# Mutating a minibinder against a Thiolapillus chemotaxis transducer domain

The target is the type IV pili methyl-accepting chemotaxis transducer N-terminal domain-containing protein from Thiolapillus sp.

Target sequence: MAKSANNKTGDIVNLAGRQRMLSQRMAALYMLKAWKLDDPKFREKLTGAMDEFSAAQKTLEASPLSSDEIQALLARVKKSFAWFEMMGRSSSNRVIPNLINKSANSIQADMDKATALYAHANK

Starting binder: DNEIYKRLAKLWRFLFNLMREFIEGGKFKSERGLRFIVELFDLLEENEEVIKNEDDLLDLEKALKKKVEKYEDKDDDDDDDDD

All structures and mutation effects are inferred from computational predictions, not measured.

## Step 1: D1R, L34I, E45R

Problem: Would the D1R/L34I/E45R variant hurt the starting binder's grip on the target?

Solution: Yes, it is predicted to weaken binding greatly. The variant cannot be placed reliably, so its contacts are unknown. Binder Glu45 originally forms salt bridges with target Arg25 and Lys45, which would plausibly repel an arginine, though the other mutations may contribute. The starting binder remains the parent, the best design so far.

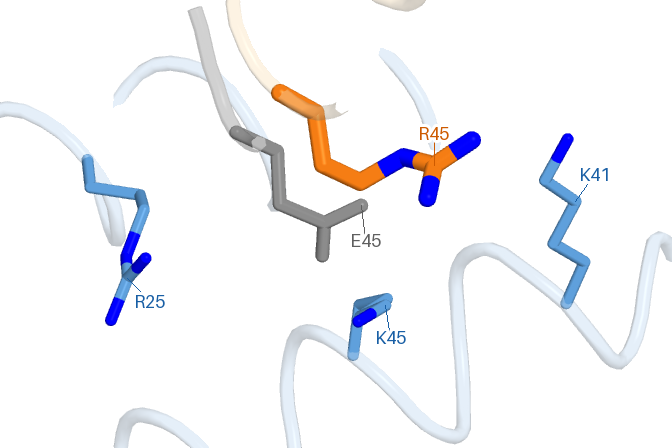
E45R beside target Arg25, Lys41 and Lys45, with the old side chain gray, the new one orange and target residues blue. The close-ups each come from a single predicted structure, whose polar contacts are dashed; the description keeps to bonds found in a majority of the models.

## Step 2: V38S, D42I

Problem: How would binding shift if the parent took on V38S and D42I?

Solution: It is expected to weaken sharply. Binder Asp42 pairs with target Lys41, a salt bridge that isoleucine cannot form. Binder position 38 only grazes target Phe42 as either valine or serine, so the lost charge pair is the likelier cause. The parent stays.

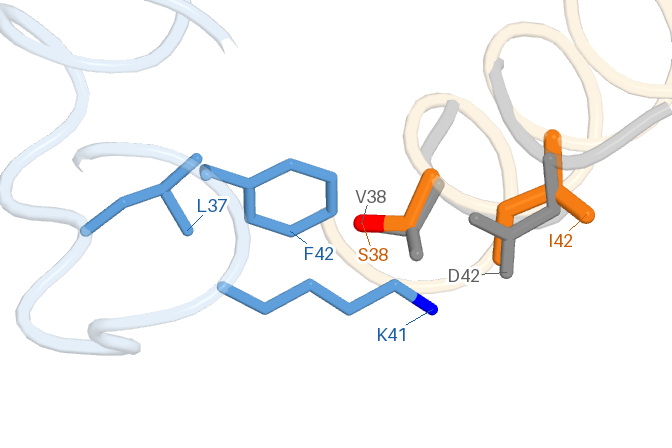
V38S and D42I beside target Leu37, Lys41 and Phe42.

## Step 3: F16Y, F28M, F41G

Problem: Classify the F16Y/F28M/F41G variant as affinity-enhancing, affinity-reducing or neutral.

Solution: Strongly affinity-reducing in the prediction, which yields no dependable complex. In the parent, Phe16 rests against target Ala27, Met31 and Asn101, Phe28 against target Trp35, and Phe41 against target Leu29, Leu32, Phe42 and Lys45. Glycine would remove that last contact and could destabilize the helix, but its effect is not isolated. The parent stays.

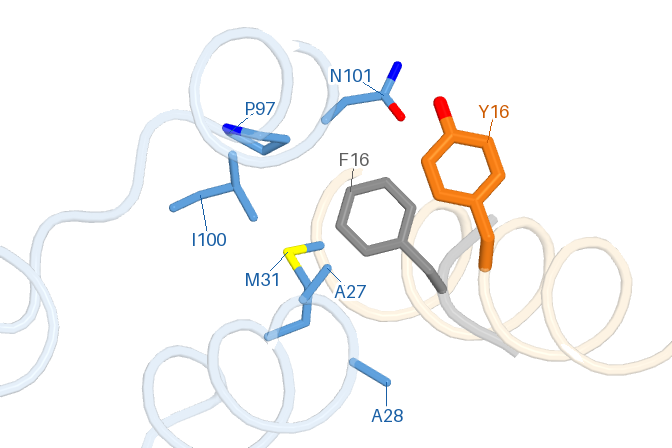
F16Y, overlaid on the parent's pose, near target Ala27, Met31, Pro97 and Asn101.

## Step 4: F28K, L34Y

Problem: Would F28K and L34Y hurt how this binder sticks to the target?

Solution: No, they are actually predicted to help. Binder Lys28 gives up the phenylalanine's contact with target Trp35, but binder Lys29 now leans on that ring. Binder Tyr34 meets target Trp35 and Lys36, where leucine meets Trp35 and Leu37. Binder Ile23 and Glu24 also reach target Met31 and Pro97, respectively. A broad ring with a polar tip may suit this partly polar patch, though neither mutation is tested alone. This variant becomes the parent.

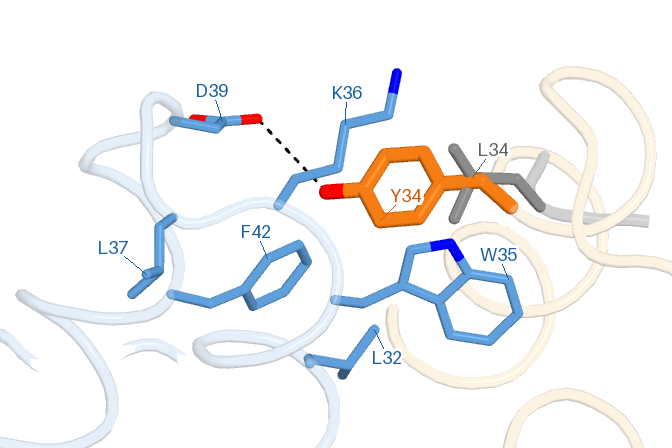
L34Y among target Leu32, Trp35, Lys36 and Phe42.

## Step 5: R13Y, L15V, G33I

Problem: Would the R13Y/L15V/G33I variant bind better or worse than the parent?

Solution: Worse, as modelled. Binder Tyr13 settles against target Gln24, which the parent's arginine only brushes, while binder Val15 loses a faint contact with target Ala28. Binder Ile33 presses on target Trp35 as binder Met19 leaves it, suggesting that the added bulk disturbs existing packing. The parent stays.

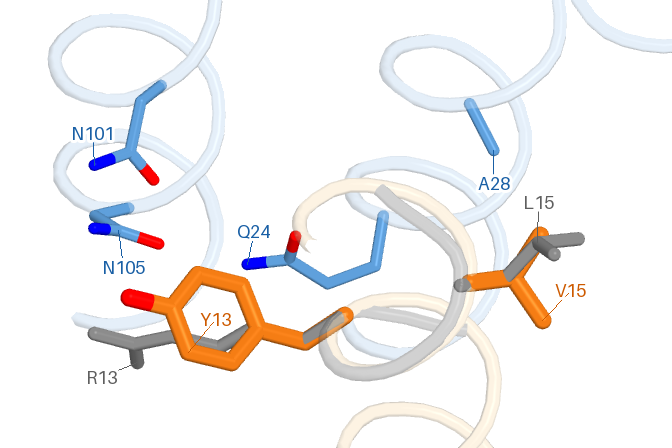
R13Y and L15V near target Gln24, Ala28, Asn101 and Asn105.

## Step 6: N2A, M19F, E72Y

Problem: How would N2A, M19F and E72Y change the binder's engagement with the target?

Solution: They greatly weaken predicted engagement. Binder Ala2 loses the asparagine's side-chain hydrogen bond to target Arg20 but keeps the backbone bond. Binder Phe19 retains the methionine's contacts with target Ala28, Met31 and Leu32 but misses Trp35, so a rigid ring may fit poorly. Binder position 72 makes no lasting contact either way. The parent stays.

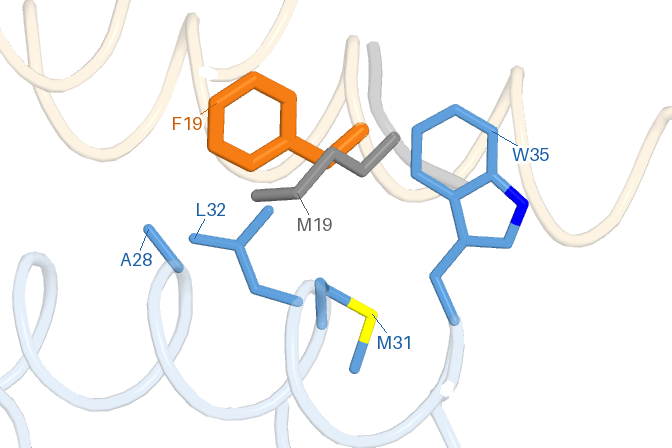
M19F facing target Ala28, Met31, Leu32 and Trp35.

## Step 7: F16K, M19L, I23Y

Problem: Would the F16K/M19L/I23Y variant hurt the binder's grip?

Solution: No, the computed grip improves. Binder Lys16 trades much of the phenylalanine's packing for hydrogen bonds to target Gln24 and Asn105. Binder Leu19 keeps the methionine's partners. Binder Tyr23 extends beyond the isoleucine's contact with target Met31 to Val95 and Pro97, and hydrogen-bonds to the target backbone at Met31 and Trp35. Adding polar bonds around a preserved nonpolar center plausibly explains the joint gain. This variant becomes the parent.

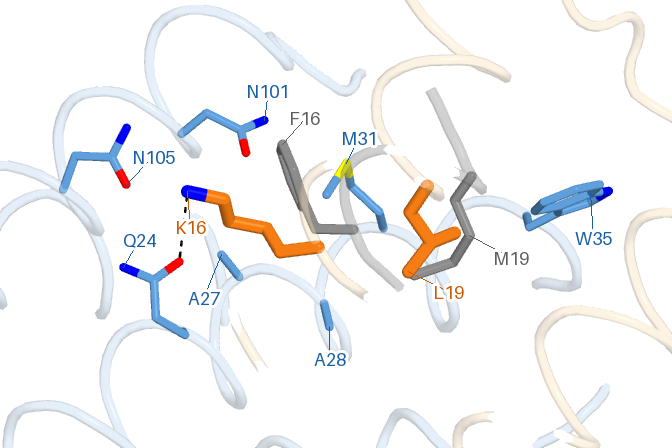
F16K and M19L near target Gln24, Met31, Trp35 and Asn105.

## Step 8: W12Y, V38T

Problem: How would binding shift if the parent took on W12Y and V38T?

Solution: Predicted binding would hardly shift. Binder Tyr12 covers target Met21, Gln24 and Arg25 as tryptophan does, and binder Thr38 keeps the valine's contact with target Phe42. Similar shapes appear to suffice at both sites. The parent stays.

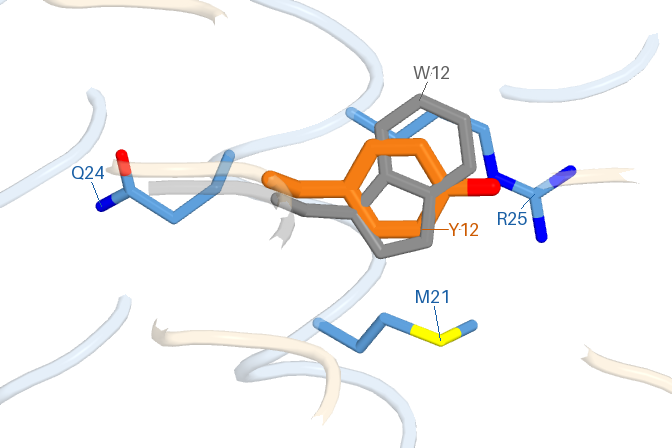
W12Y against target Met21, Gln24 and Arg25.

## Step 9: W12Y, R20M, G33I

Problem: Classify the W12Y/R20M/G33I variant as affinity-enhancing, affinity-reducing or neutral.

Solution: Affinity-reducing, by prediction. Binder Tyr12 keeps the tryptophan's partners, and binder Met20 adds target Met31 to the arginine's contact with Asn101. Binder Ile33 again meets target Trp35 while binder Leu19 loses it, and binder Tyr23 loses its bond to the target's Met31 backbone. Crowding around Trp35 is a plausible cause. The parent stays.

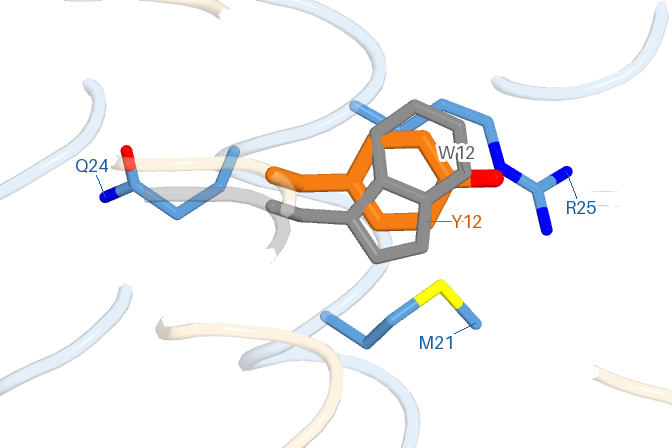
W12Y with target Met21, Gln24 and Arg25.

## Step 10: R20M, S30K

Problem: Would R20M and S30K hurt how this binder sticks?

Solution: Yes, they are predicted to hurt. Binder Met20 touches target Met31 and Pro97 as well as Asn101, and binder Lys30, like serine, only skims target Trp35. However, binder Glu24 and Lys29 lose target Pro97 and Trp35, respectively. Those losses may outweigh the gains, though either mutation could be responsible. The parent stays.

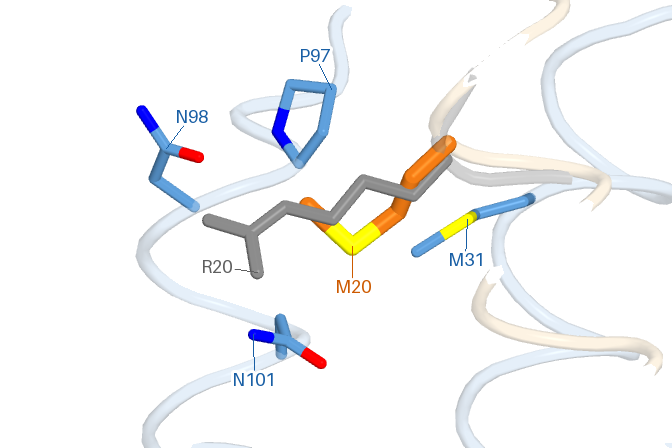
R20M near target Met31, Pro97, Asn98 and Asn101.

## Step 11: N2A, W12Y, V38T

Problem: Would the N2A/W12Y/V38T variant bind better or worse than the parent?

Solution: Neither; predicted binding is about the same. Binder Tyr12 and Thr38 behave as in step 8. Binder Ala2 keeps the backbone hydrogen bonds to target Asn14 and Arg20, so the asparagine's side-chain bond seems dispensable. That points toward M19F in step 6, without proving it. The parent stays.

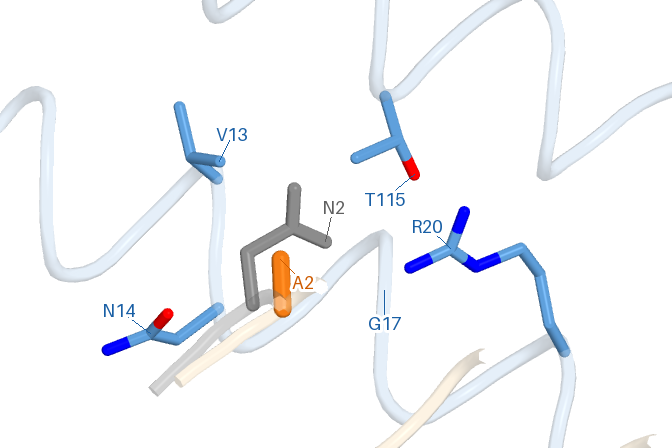
N2A beside target Val13, Asn14 and Arg20.

## Step 12: W12Y, G33I

Problem: How would W12Y and G33I change the binder's engagement?

Solution: They weaken modelled engagement. Binder Tyr12 holds the usual contacts, but Ile33 lies against target Trp35, which glycine scarcely reaches, and binder Leu19 loses target Met31 and Trp35. Because W12Y is tolerated in steps 8 and 11, G33I is the likely cause. The parent stays.

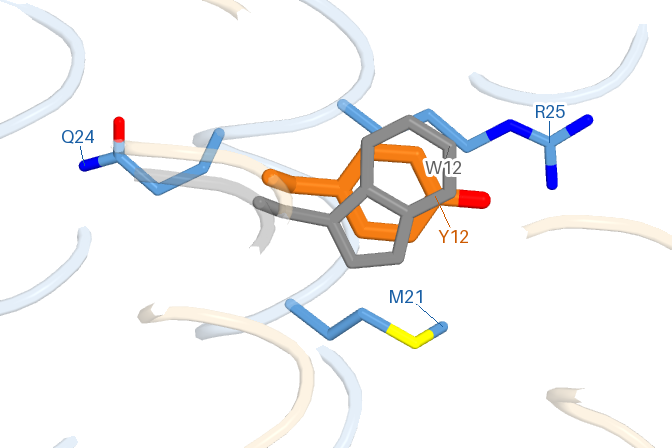
W12Y facing target Met21, Gln24 and Arg25.

## Step 13: L15I, V38T

Problem: Would the L15I/V38T variant hurt the binder's grip?

Solution: No, binding is expected to hold steady. Binder position 15 only grazes target Ala28 as either leucine or isoleucine, and binder Thr38 still meets target Phe42. Both mutations roughly preserve size, which probably explains the tolerance. The parent stays.

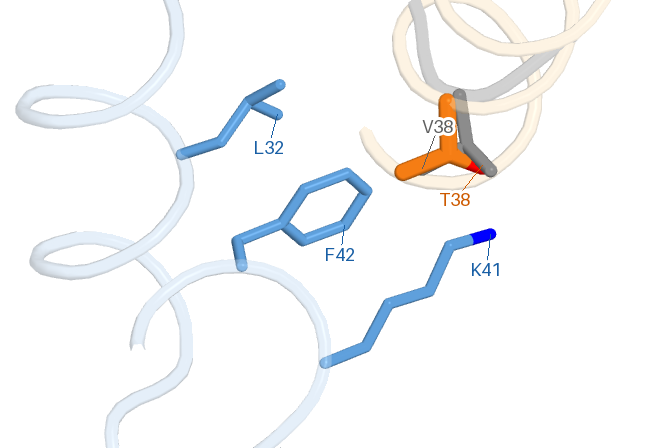
V38T near target Leu32, Lys41 and Phe42.

## Step 14: L8M, E24Q

Problem: How would binding shift if the parent took on L8M and E24Q?

Solution: No real shift is predicted. Binder Met8 sits against target Met21, as leucine does. Binder Gln24 keeps the glutamate's contact with target Pro97 and adds a hydrogen bond to Asn98, which may gain little if it merely replaces bonds to water. The parent stays.

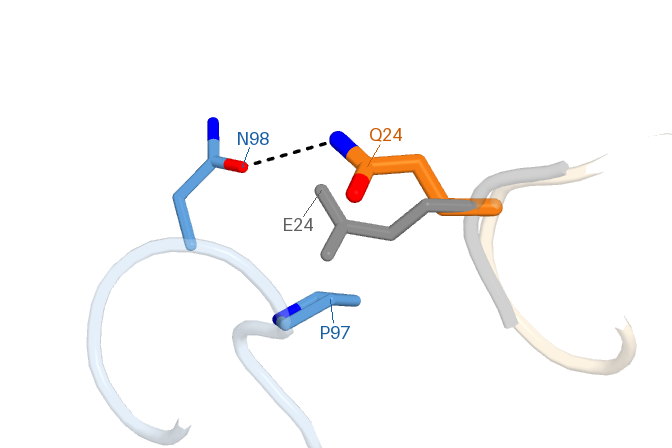
E24Q beside target Pro97 and Asn98.

## Step 15: L19K, Y23F, E48I

Problem: Classify the L19K/Y23F/E48I variant as affinity-enhancing, affinity-reducing or neutral.

Solution: Strongly affinity-reducing, as computed. No trustworthy arrangement emerges, so only the parent's contacts offer clues. Binder Lys19 would put a charge against a nonpolar patch, Phe23 lacks the tyrosine's hydrogen-bonding hydroxyl, and Ile48 cannot replace the glutamate's salt bridges to target Arg18 and Arg25. Any of these could matter. The parent stays.

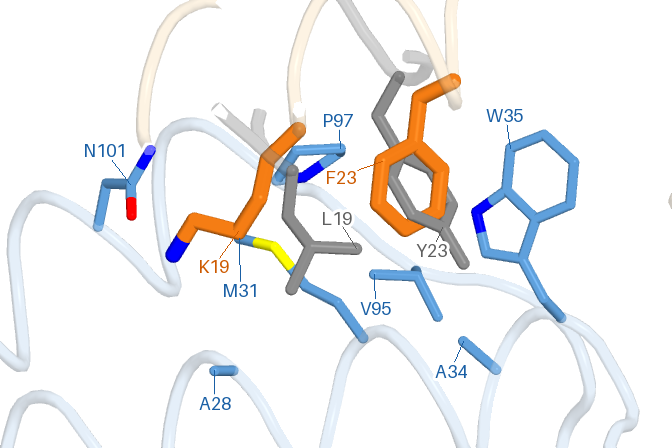
L19K and Y23F near target Met31, Trp35, Val95 and Pro97.

## Step 16: Y5M, K6Y, E45I

Problem: Would Y5M, K6Y and E45I hurt how this binder sticks?

Solution: Yes, weaker binding is expected. Binder Met5 keeps target Arg18 but exchanges Asn14 and Gly17 for Met21, while binder Tyr6, like lysine, rests on target Arg20. Binder Ile45 touches target Phe42 and Lys45 without the glutamate's salt bridge, and binder Glu48 loses its bridge to target Arg18. Lost charge pairing may explain the decline, consistent with step 1. The parent stays.

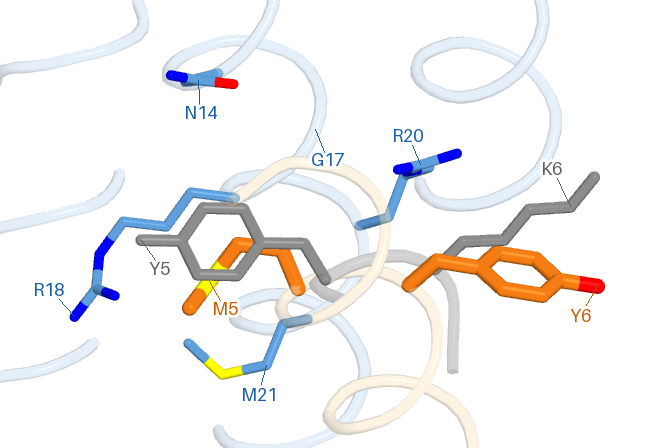
Y5M and K6Y near target Asn14, Arg18, Arg20 and Met21.

## Step 17: S30D, F41E

Problem: Would the S30D/F41E variant bind better or worse than the parent?

Solution: Neither; the prediction is about the same. Binder Asp30, like serine, only brushes target Trp35. Binder Glu41 retains the phenylalanine's contacts with target Leu29, Leu32, Phe42 and Lys45. Unlike the glycine of step 3, glutamate has side-chain carbons to pack with, and the nearby target lysine may accommodate its charge. The parent stays.

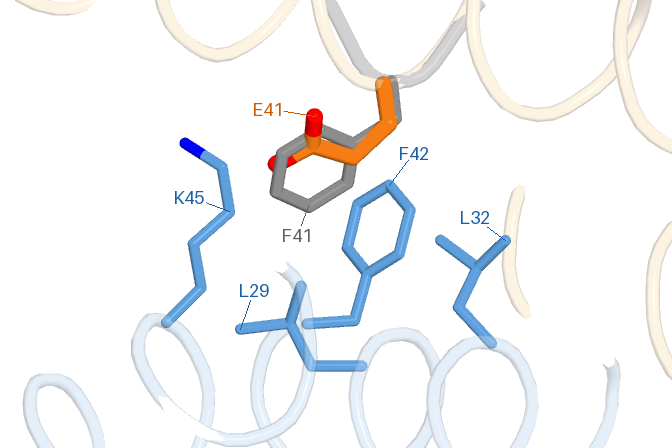
F41E against target Leu29, Leu32, Phe42 and Lys45.

## What this target wants

The best design comes from step 7 and carries F16K, M19L, I23Y, F28K and L34Y. It is predicted to bind far better than the starting binder, with a confidently modelled interface.

Final binder: DNEIYKRLAKLWRFLKNLLREFYEGGKKKSERGYRFIVELFDLLEENEEVIKNEDDLLDLEKALKKKVEKYEDKDDDDDDDDD

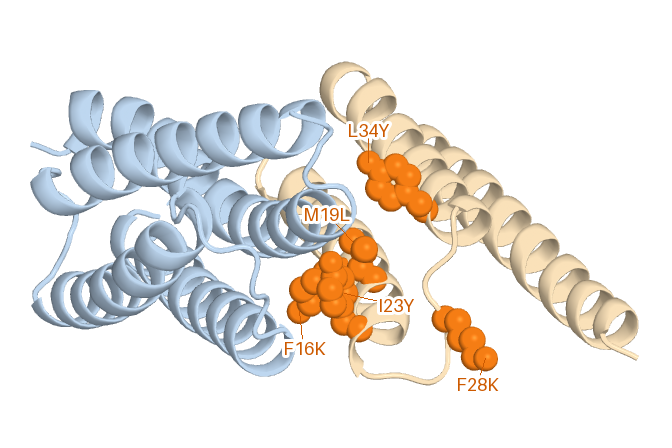
The final complex, with the target pale blue, the binder pale orange and side chains that differ from the start as orange spheres.

The predictions favor a binder that surrounds target Met31, Leu32 and Trp35, using a flexible nonpolar side chain such as leucine at binder position 19 and tyrosines at 23 and 34. Alongside them, binder Lys16 donates hydrogen bonds to target Gln24 and Asn105. These residues arrive in groups, so their individual shares are uncertain.

The predictions also favor keeping binder Asp42, Glu45 and Glu48 acidic, opposite target Lys41, Lys45, Arg18 and Arg25. Binder Tyr5 and an aromatic residue at 12, either tryptophan or tyrosine, cover the target helix from Asn14 to Arg25. Binder position 41 appears to need a side chain long enough to pack, though not necessarily a ring, while positions 2, 8, 15, 24 and 38 tolerate modest changes.

Variants fare worse in the predictions when they remove those acids or include isoleucine at binder position 33, phenylalanine or lysine at 19, methionine at 20, or glycine at 41. Extra nonpolar contact seems to be a poor trade when it pulls binder position 19 away from target Trp35.